Designing a minibinder against a mycothiol-dependent maleylpyruvate isomerase domain

The surface this binder covers is a patchwork of loops, helices and short strands, with leucines, prolines and aromatic rings lying among glycines and charged side chains. It belongs to a mycothiol-dependent maleylpyruvate isomerase metal-binding domain-containing protein from Actinomycetes.

Target sequence: MEPEFDLGPAARAVAGLLADVTDEQLKGPTPCPGYTLGDLIDHVGGLSQALVHSARKEPKEERPGDASRLPAGWREEFAGRLDGLAEAWRDPAAWDGMTQAGGLDLPGAVVATVALNELVVHGWDVARATGRPWTAEPAHIEACMKLYAGLPDEAREPGGPFGPRAEVPADATPLDELVALSGRDPSWRP

The starting binder, with 63 residues and three helices: MVEFREPESAEELLEMADEYAREAKERNPDDPNVEAVAFLLLLSAYWDQPELYEEAIEILKKR

Predicted structure:
Amino acid sequence: MEPEFDLGPAARAVAGLLADVTDEQLKGPTPCPGYTLGDLIDHVGGLSQALVHSARKEPKEERPGDASRLPAGWREEFAGRLDGLAEAWRDPAAWDGMTQAGGLDLPGAVVATVALNELVVHGWDVARATGRPWTAEPAHIEACMKLYAGLPDEAREPGGPFGPRAEVPADATPLDELVALSGRDPSWRP
Amino acid sequence: MVEFREPESAEELLEMADEYAREAKERNPDDPNVEAVAFLLLLSAYWDQPELYEEAIEILKKR
């Protein structure tokens, strides 16, 4: 199956953010309340490896992020993992047939979209935690939004895991809408 | 209608994910992937609780 999109732009953009993160920033908050920036970055490093295995039809589970596991030289290491992730999903064979993400059997094309969503949304988390701008290709944002299509709205009500939709402003960008769909506050600040 | 609560165990988290996935399938029965995607997204909403999330993943591997 011909790939519907290229992870390369999002992967490179995330790697660029990671390159500029200081050691002091690693202990700071993120839009994900249970995670410091270091925890989140370790999560990004782990999901990059797990989703390469998904592309190869050899799925392995990722573990939750834990800043204490960040290796020396993690900035260069994770940039390499992100590049490898993008390369793995350029293979049409990765998009064909079934694989796994999160222990669930899914078509390769759906897992590729999960990978894109992880990059775009976690890229936003890192950017907000570090005071940096973040953008994604409009086609990538649209593809990510399809993951949330048809999901019950109750999850986005107050107290639900994806938070209330009522906090998205009338002039919200498509990226703000995606971020809100993922259960985040698009206005979040450290 | 699905009711959400803060899960206190991995089993409870997985039960919530199962209920959410079932509801998603009922609302969109023509989407062959909606159940698995709903399960994955709800489970991932708790990835920032590492002990709970890791235990849930271990249980899933044994299913």

Every structure and binding outcome here comes from computation rather than experiment. Each variant is built on the current lead, initially the starting binder, and compared with it. All changes are to the binder.

Does Phe4Tyr+Leu41Tyr do anything to binding? Prediction: yes, it weakens it. In the current lead, loop residue Phe4 rests on target Glu154, Ala155 and Pro161, while Leu41 in helix 2 meets target Tyr148 and Leu151. Both changes bring a hydroxyl to a largely nonpolar contact, but the variant cannot be placed reliably, and neither can be singled out.

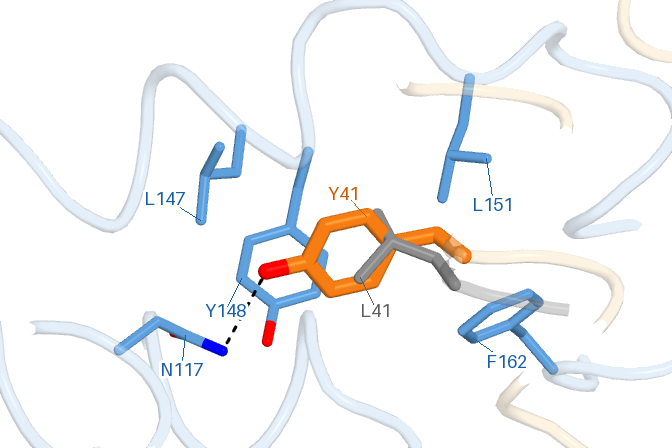
Leu41Tyr near target Tyr148, Leu151 and Phe162, with the old side chain gray, the new one orange and target residues blue. Dashes in these pictures mark polar contacts in a single prediction; the text follows the consensus of the predictions, so the two can differ.

Is Tyr20Arg+Lys61Ile likely to hurt the interaction? Prediction: yes, it probably does. Tyr20 in helix 1 covers target Leu151, Pro152, Ala155 and Phe162, and Lys61 in helix 3 touches target Glu61. No dependable binding geometry emerges. Arginine may suit that oily patch poorly, though removing a lysine beside a glutamate could also matter.

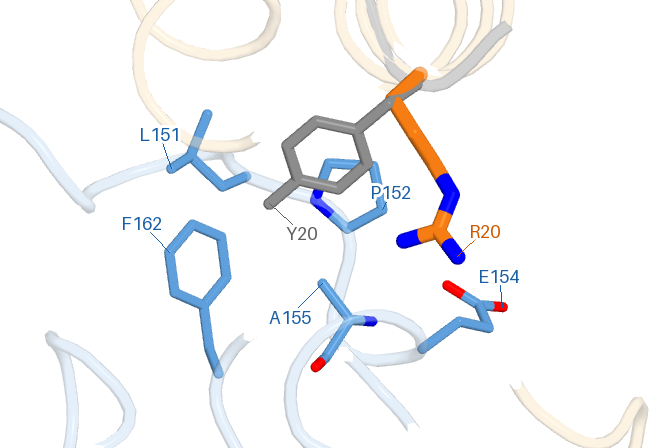
Tyr20Arg, laid onto the earlier pose, near target Leu151, Pro152, Ala155 and Phe162.

How should Tyr20Met+Leu40Ala rank against the current lead? Prediction: above it. Flexible, nonpolar Met20 keeps the tyrosine's partners. In helix 2, Leu40 lay against target Ala101, Leu104 and Val114, whereas Ala40 only grazes Leu104. Binder Met1 and Ala36 also lose contacts. Shedding bulk may let the helices settle better, but the credit is shared, and both changes carry forward.

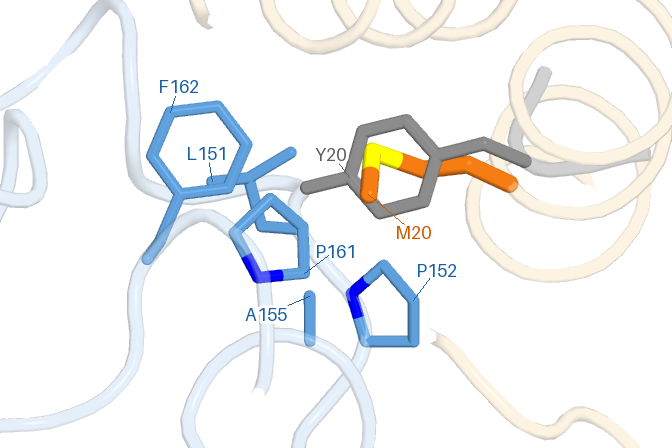
Tyr20Met among target Leu151, Pro152, Ala155 and Phe162.

Does Leu41Tyr alone affect binding? Prediction: yes, it weakens it. Leu41 now nestles among target Leu147, Tyr148, Leu151 and Phe162, and with tyrosine there the binder's position becomes uncertain. This hydrophobic pocket probably has too little room for the ring, or no good partner for its hydroxyl.

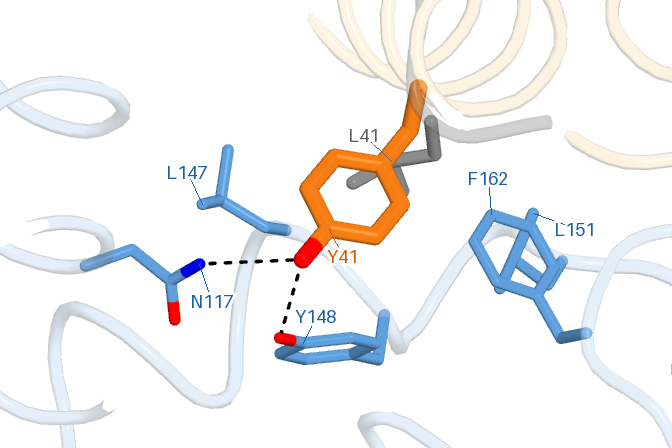
Leu41Tyr beside target Leu147, Tyr148, Leu151 and Phe162.

Would Ala45Tyr+Tyr53Arg harm the interaction? Prediction: yes, most likely. Ala45 in helix 2 touches target Phe162, and Tyr53 in helix 3 brushes target Gly102. The variant has no trustworthy placement. A ring could crowd the space a methyl group filled, although the arginine may contribute too.

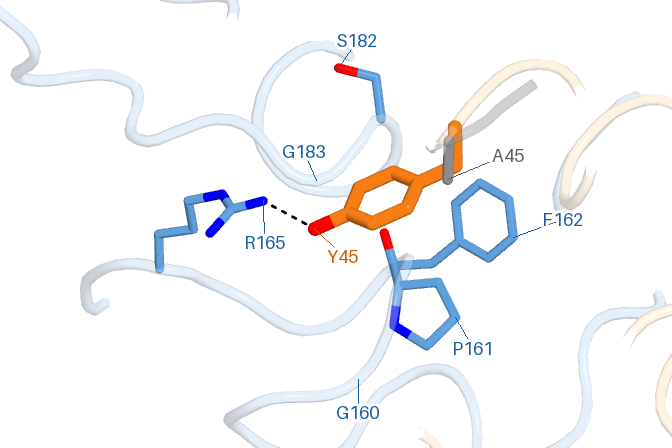
Ala45Tyr near target Gly160, Pro161 and Phe162.

Where does Ala24Leu rank against the current lead? Prediction: below it. Ala24 in helix 1 only just reaches target Gly150, and leucine leaves the complex poorly defined. A light contact need not mean spare room: the target's backbone may pass too close for a larger side chain.

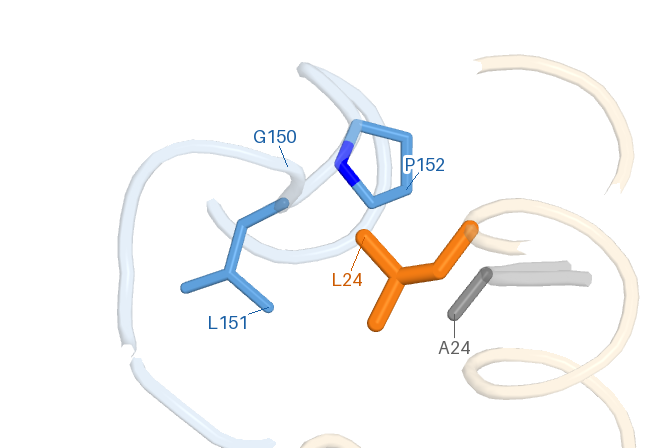
Ala24Leu facing target Gly150, Leu151 and Pro152.

Does Arg27Tyr make a difference to binding? Prediction: yes, it weakens it greatly. Arg27 in helix 1 lies on target Pro152 and forms salt bridges with target Asp153 and Glu154. Tyrosine yields no reliable complex. It could still cover a proline, but cannot balance the acids, so the missing charge is the likely cause.

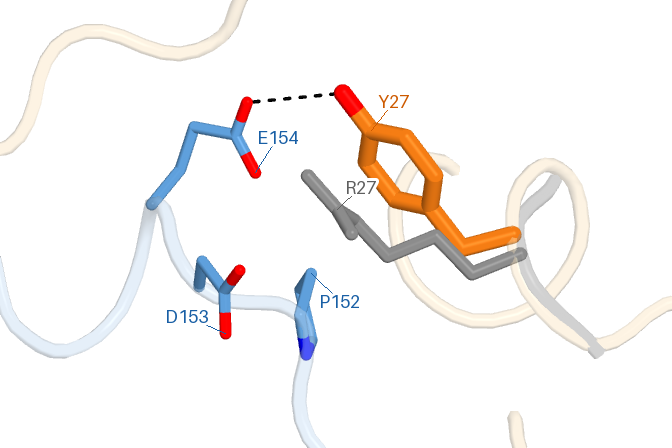
Arg27Tyr beside target Pro152, Asp153 and Glu154.

Is Asn33Ile+Ile57Thr likely to damage the interaction? Prediction: yes, it should. Asn33 in helix 2 meets target Pro107 and Val110, while Ile57 in helix 3 skims target Gly102. Isoleucine looks a reasonable match for proline and valine, yet the variant finds no clear docking position. The contacts do not explain why.

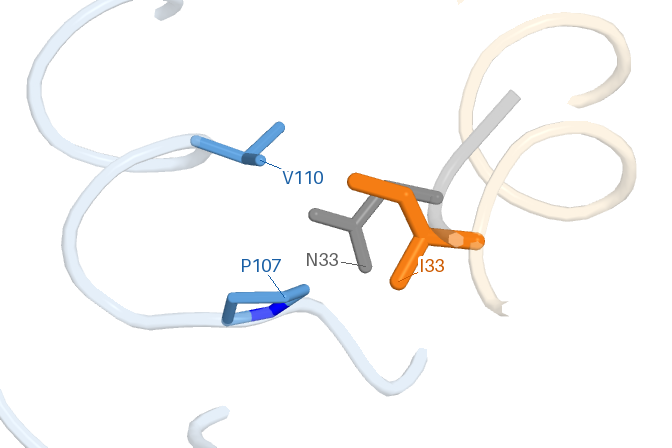
Asn33Ile next to target Pro107 and Val110.

How does Glu23Asp compare with the current lead? Prediction: about level. Glu23 in helix 1 rests on target Pro152, close to the like charge of target Glu154. The shorter aspartate hardly reaches Pro152, and contacts elsewhere are both gained and lost. Easing repulsion may offset the poorer packing. The current lead stays.

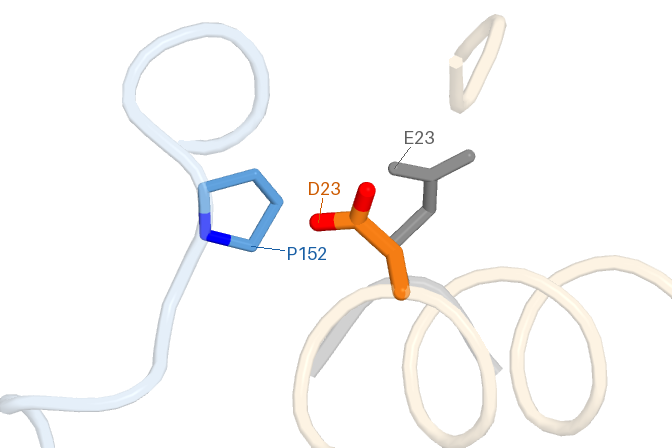
Glu23Asp beside target Pro152.

Does Leu41Tyr+Asp48Thr alter binding? Prediction: yes, it weakens it sharply. Leu41 fills its hydrophobic pocket, and loop residue Asp48 touches target Cys32 and Tyr35. The variant cannot be positioned with confidence. The drop exceeds that for Leu41Tyr alone, suggesting that threonine adds a cost in this combination.

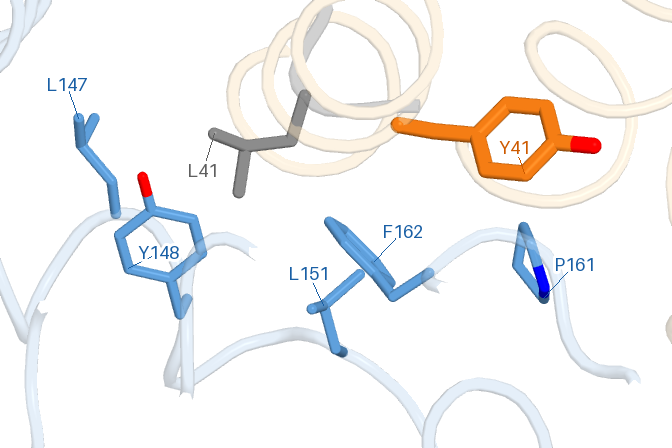
Leu41Tyr amid target Leu147, Tyr148, Leu151 and Phe162.

Would Leu42Val hurt the interaction? Prediction: no, it should actually help. Valine keeps this helix 2 position against target Pro161. Binder Met16 and Met20 now reach that proline as Phe4 leaves it, and Met20 also trades target Leu151 for Glu154. Binder Arg27 slips off target Pro152. The smaller side chain may let helix 1 share the proline, and this variant becomes the current lead.

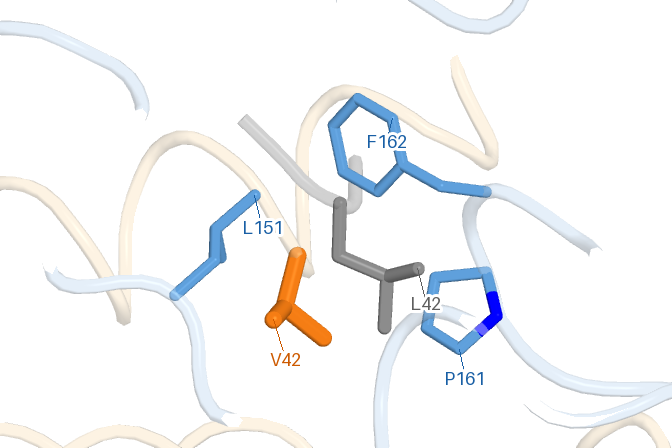
Leu42Val near target Leu151, Pro161 and Phe162.

How should Glu23Lys be ranked against the current lead? Prediction: above it. Lysine still lies on target Pro152 and now forms a salt bridge with target Glu154. Binder Arg27 loses its bridge to target Asp153, while binder Phe39, Ala45 and Trp47 gain contacts. Turning repulsion into attraction plausibly explains the benefit, which the still acidic aspartate could not offer. Lys23 carries forward.

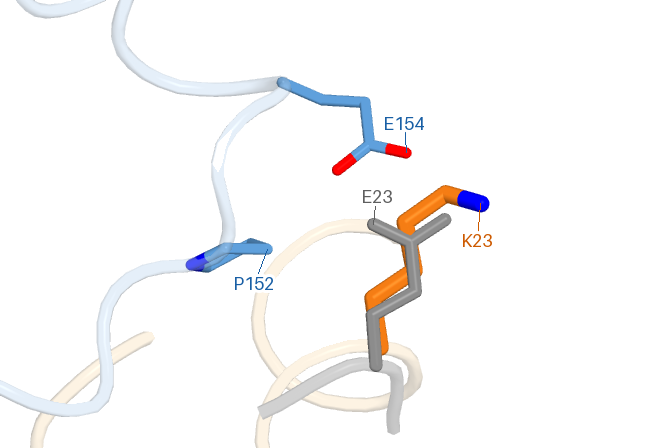
Glu23Lys beside target Pro152 and Glu154.

Does Lys23Glu+Leu41Tyr have any effect on binding? Prediction: yes, it weakens it severely. The pair removes the salt bridge to target Glu154 and puts tyrosine in the pocket by target Tyr148, leaving no credible pose. Each of these residues has already fared worse in a single comparison, so both probably contribute.

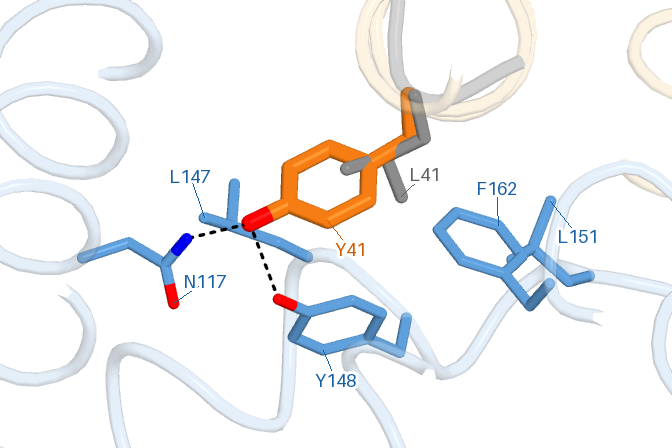
Leu41Tyr against target Leu147, Tyr148, Leu151 and Phe162.

Is Leu43Phe+Pro50Glu likely to hurt the interaction? Prediction: no, it should improve it. In helix 2, Phe43 keeps the leucine's contact with target Leu104. In helix 3, Glu50 stays on target Pro64, as the proline did, and adds a salt bridge to target Arg63. Binder Ala24 and Tyr53 gain contacts, while Ala45 and Trp47 lose some. The bridge is an appealing explanation, but neither change is tested alone. Both join the current lead.

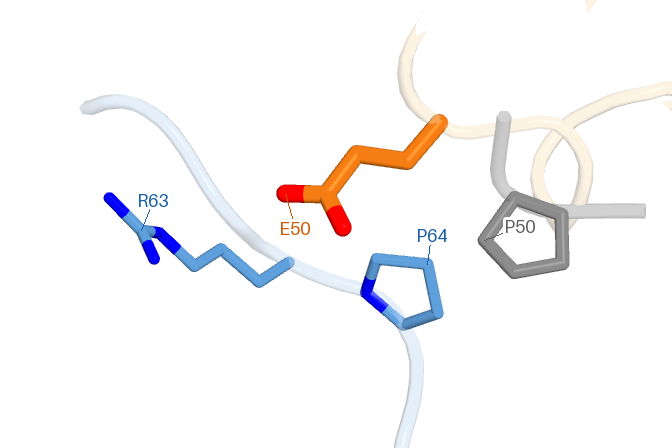
Pro50Glu beside target Arg63 and Pro64.

Where does Phe39Ile+Tyr46Ser stand against the current lead? Prediction: below it. In helix 2, Phe39 leans on target Leu104 and Tyr46 on target Pro161. Ile39 scarcely reaches its partner, and Ser46 makes no lasting contact. The binder still docks, with some contacts rearranged, but losing the two rings probably leaves nonpolar surface uncovered.

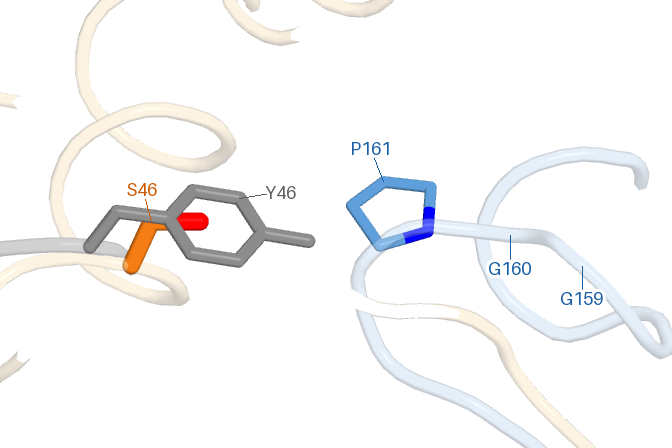
Tyr46Ser near target Gly159, Gly160 and Pro161.

Does Ala45Pro+Asp48Glu change binding? Prediction: yes, it weakens it greatly. Ala45 now sits on target Pro161, and Asp48 lightly touches target Tyr35 and Pro64. The variant has no well-defined placement. Proline lacks the backbone hydrogen that helices rely on and may distort helix 2, though the longer acid cannot be cleared.

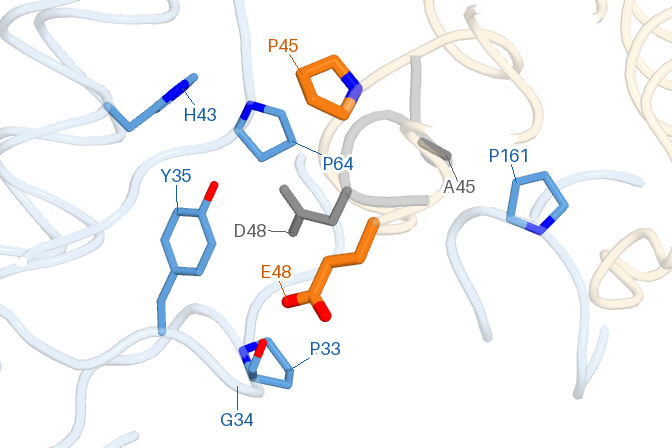
Asp48Glu and Ala45Pro, laid onto the earlier pose, near target Tyr35, Pro64 and Pro161.

Would Phe4Pro+Asp48Asn set the interaction back? Prediction: yes, it likely would. Position 4 moves from target Gly159 to Pro161. Asn48 hydrogen-bonds to the backbone of target Pro33 and rests on target Tyr35, and binder Trp47 regains target His43. These gains do not account for the result, and a new hydrogen bond is no guarantee of improvement.

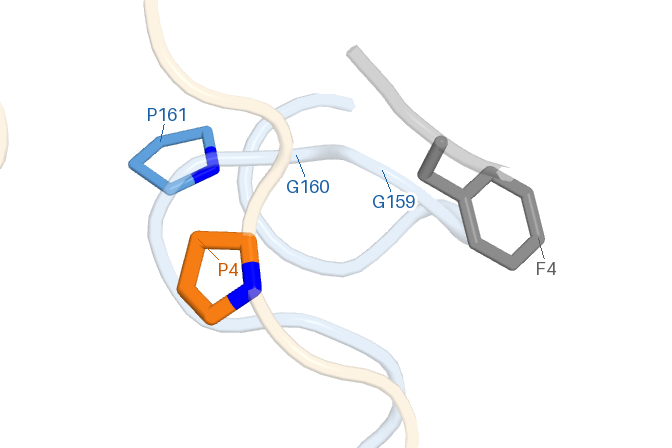
Phe4Pro near target Gly159, Gly160 and Pro161, with the old binder laid onto the new pose.

How should Asn33Tyr rank against the current lead? Prediction: far below it. Asn33 touches target Val110, and tyrosine leaves the binder without a convincing position. Together with the earlier isoleucine variant, this suggests that the site prefers a compact, polar residue, perhaps for lack of space.

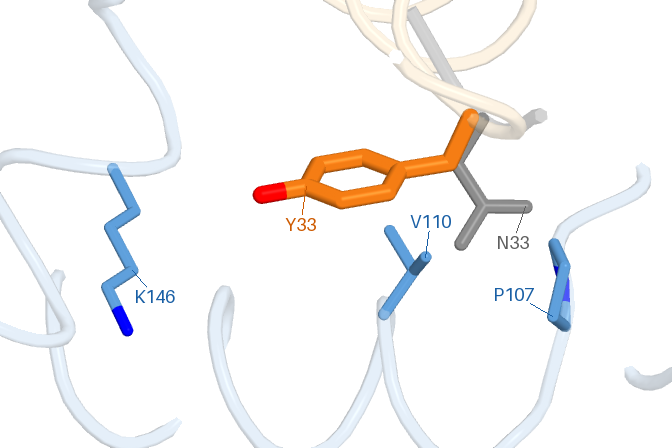
Asn33Tyr, laid onto the earlier pose, near target Pro107, Val110 and Lys146.

The best design overall carries Tyr20Met+Glu23Lys+Leu40Ala+Leu42Val+Leu43Phe+Pro50Glu. It is predicted to bind far better than the starting binder, and its interface is modelled with confidence.

Final sequence: MVEFREPESAEELLEMADEMARKAKERNPDDPNVEAVAFALVFSAYWDQEELYEEAIEILKKR

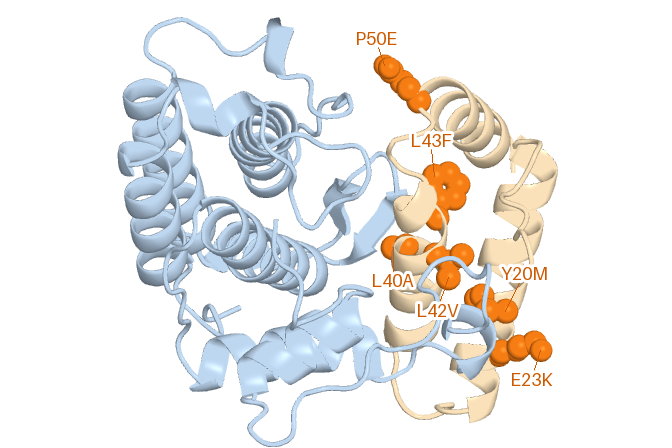
The whole final complex, with the target pale blue, the binder pale orange and the side chains that differ from the start as orange spheres.

The predictions favor a closely fitted nonpolar center. Binder Leu41 suits the pocket of target Tyr148, Leu151 and Phe162, while binder Met16, Val42, Ala45 and Tyr46 gather around target Pro161, with valine preferred to leucine at 42. Binder Phe39 and Phe43 cover target Leu104, and flexible Met20 and small Ala40 complete the packing, although the support for these last four comes from paired changes.

Around that center, the predictions favor complementary charge: Lys23 and Arg27 on the binder near the target's acidic Asp153 and Glu154, and possibly Glu50 opposite target Arg63. They argue against tyrosine at binder positions 27, 33 and 41, leucine at 24, and an acid at 23. More tentatively, they discourage bulk or proline at 45, arginine at 20, replacing Asp48, and removing the rings at 39 and 46 together.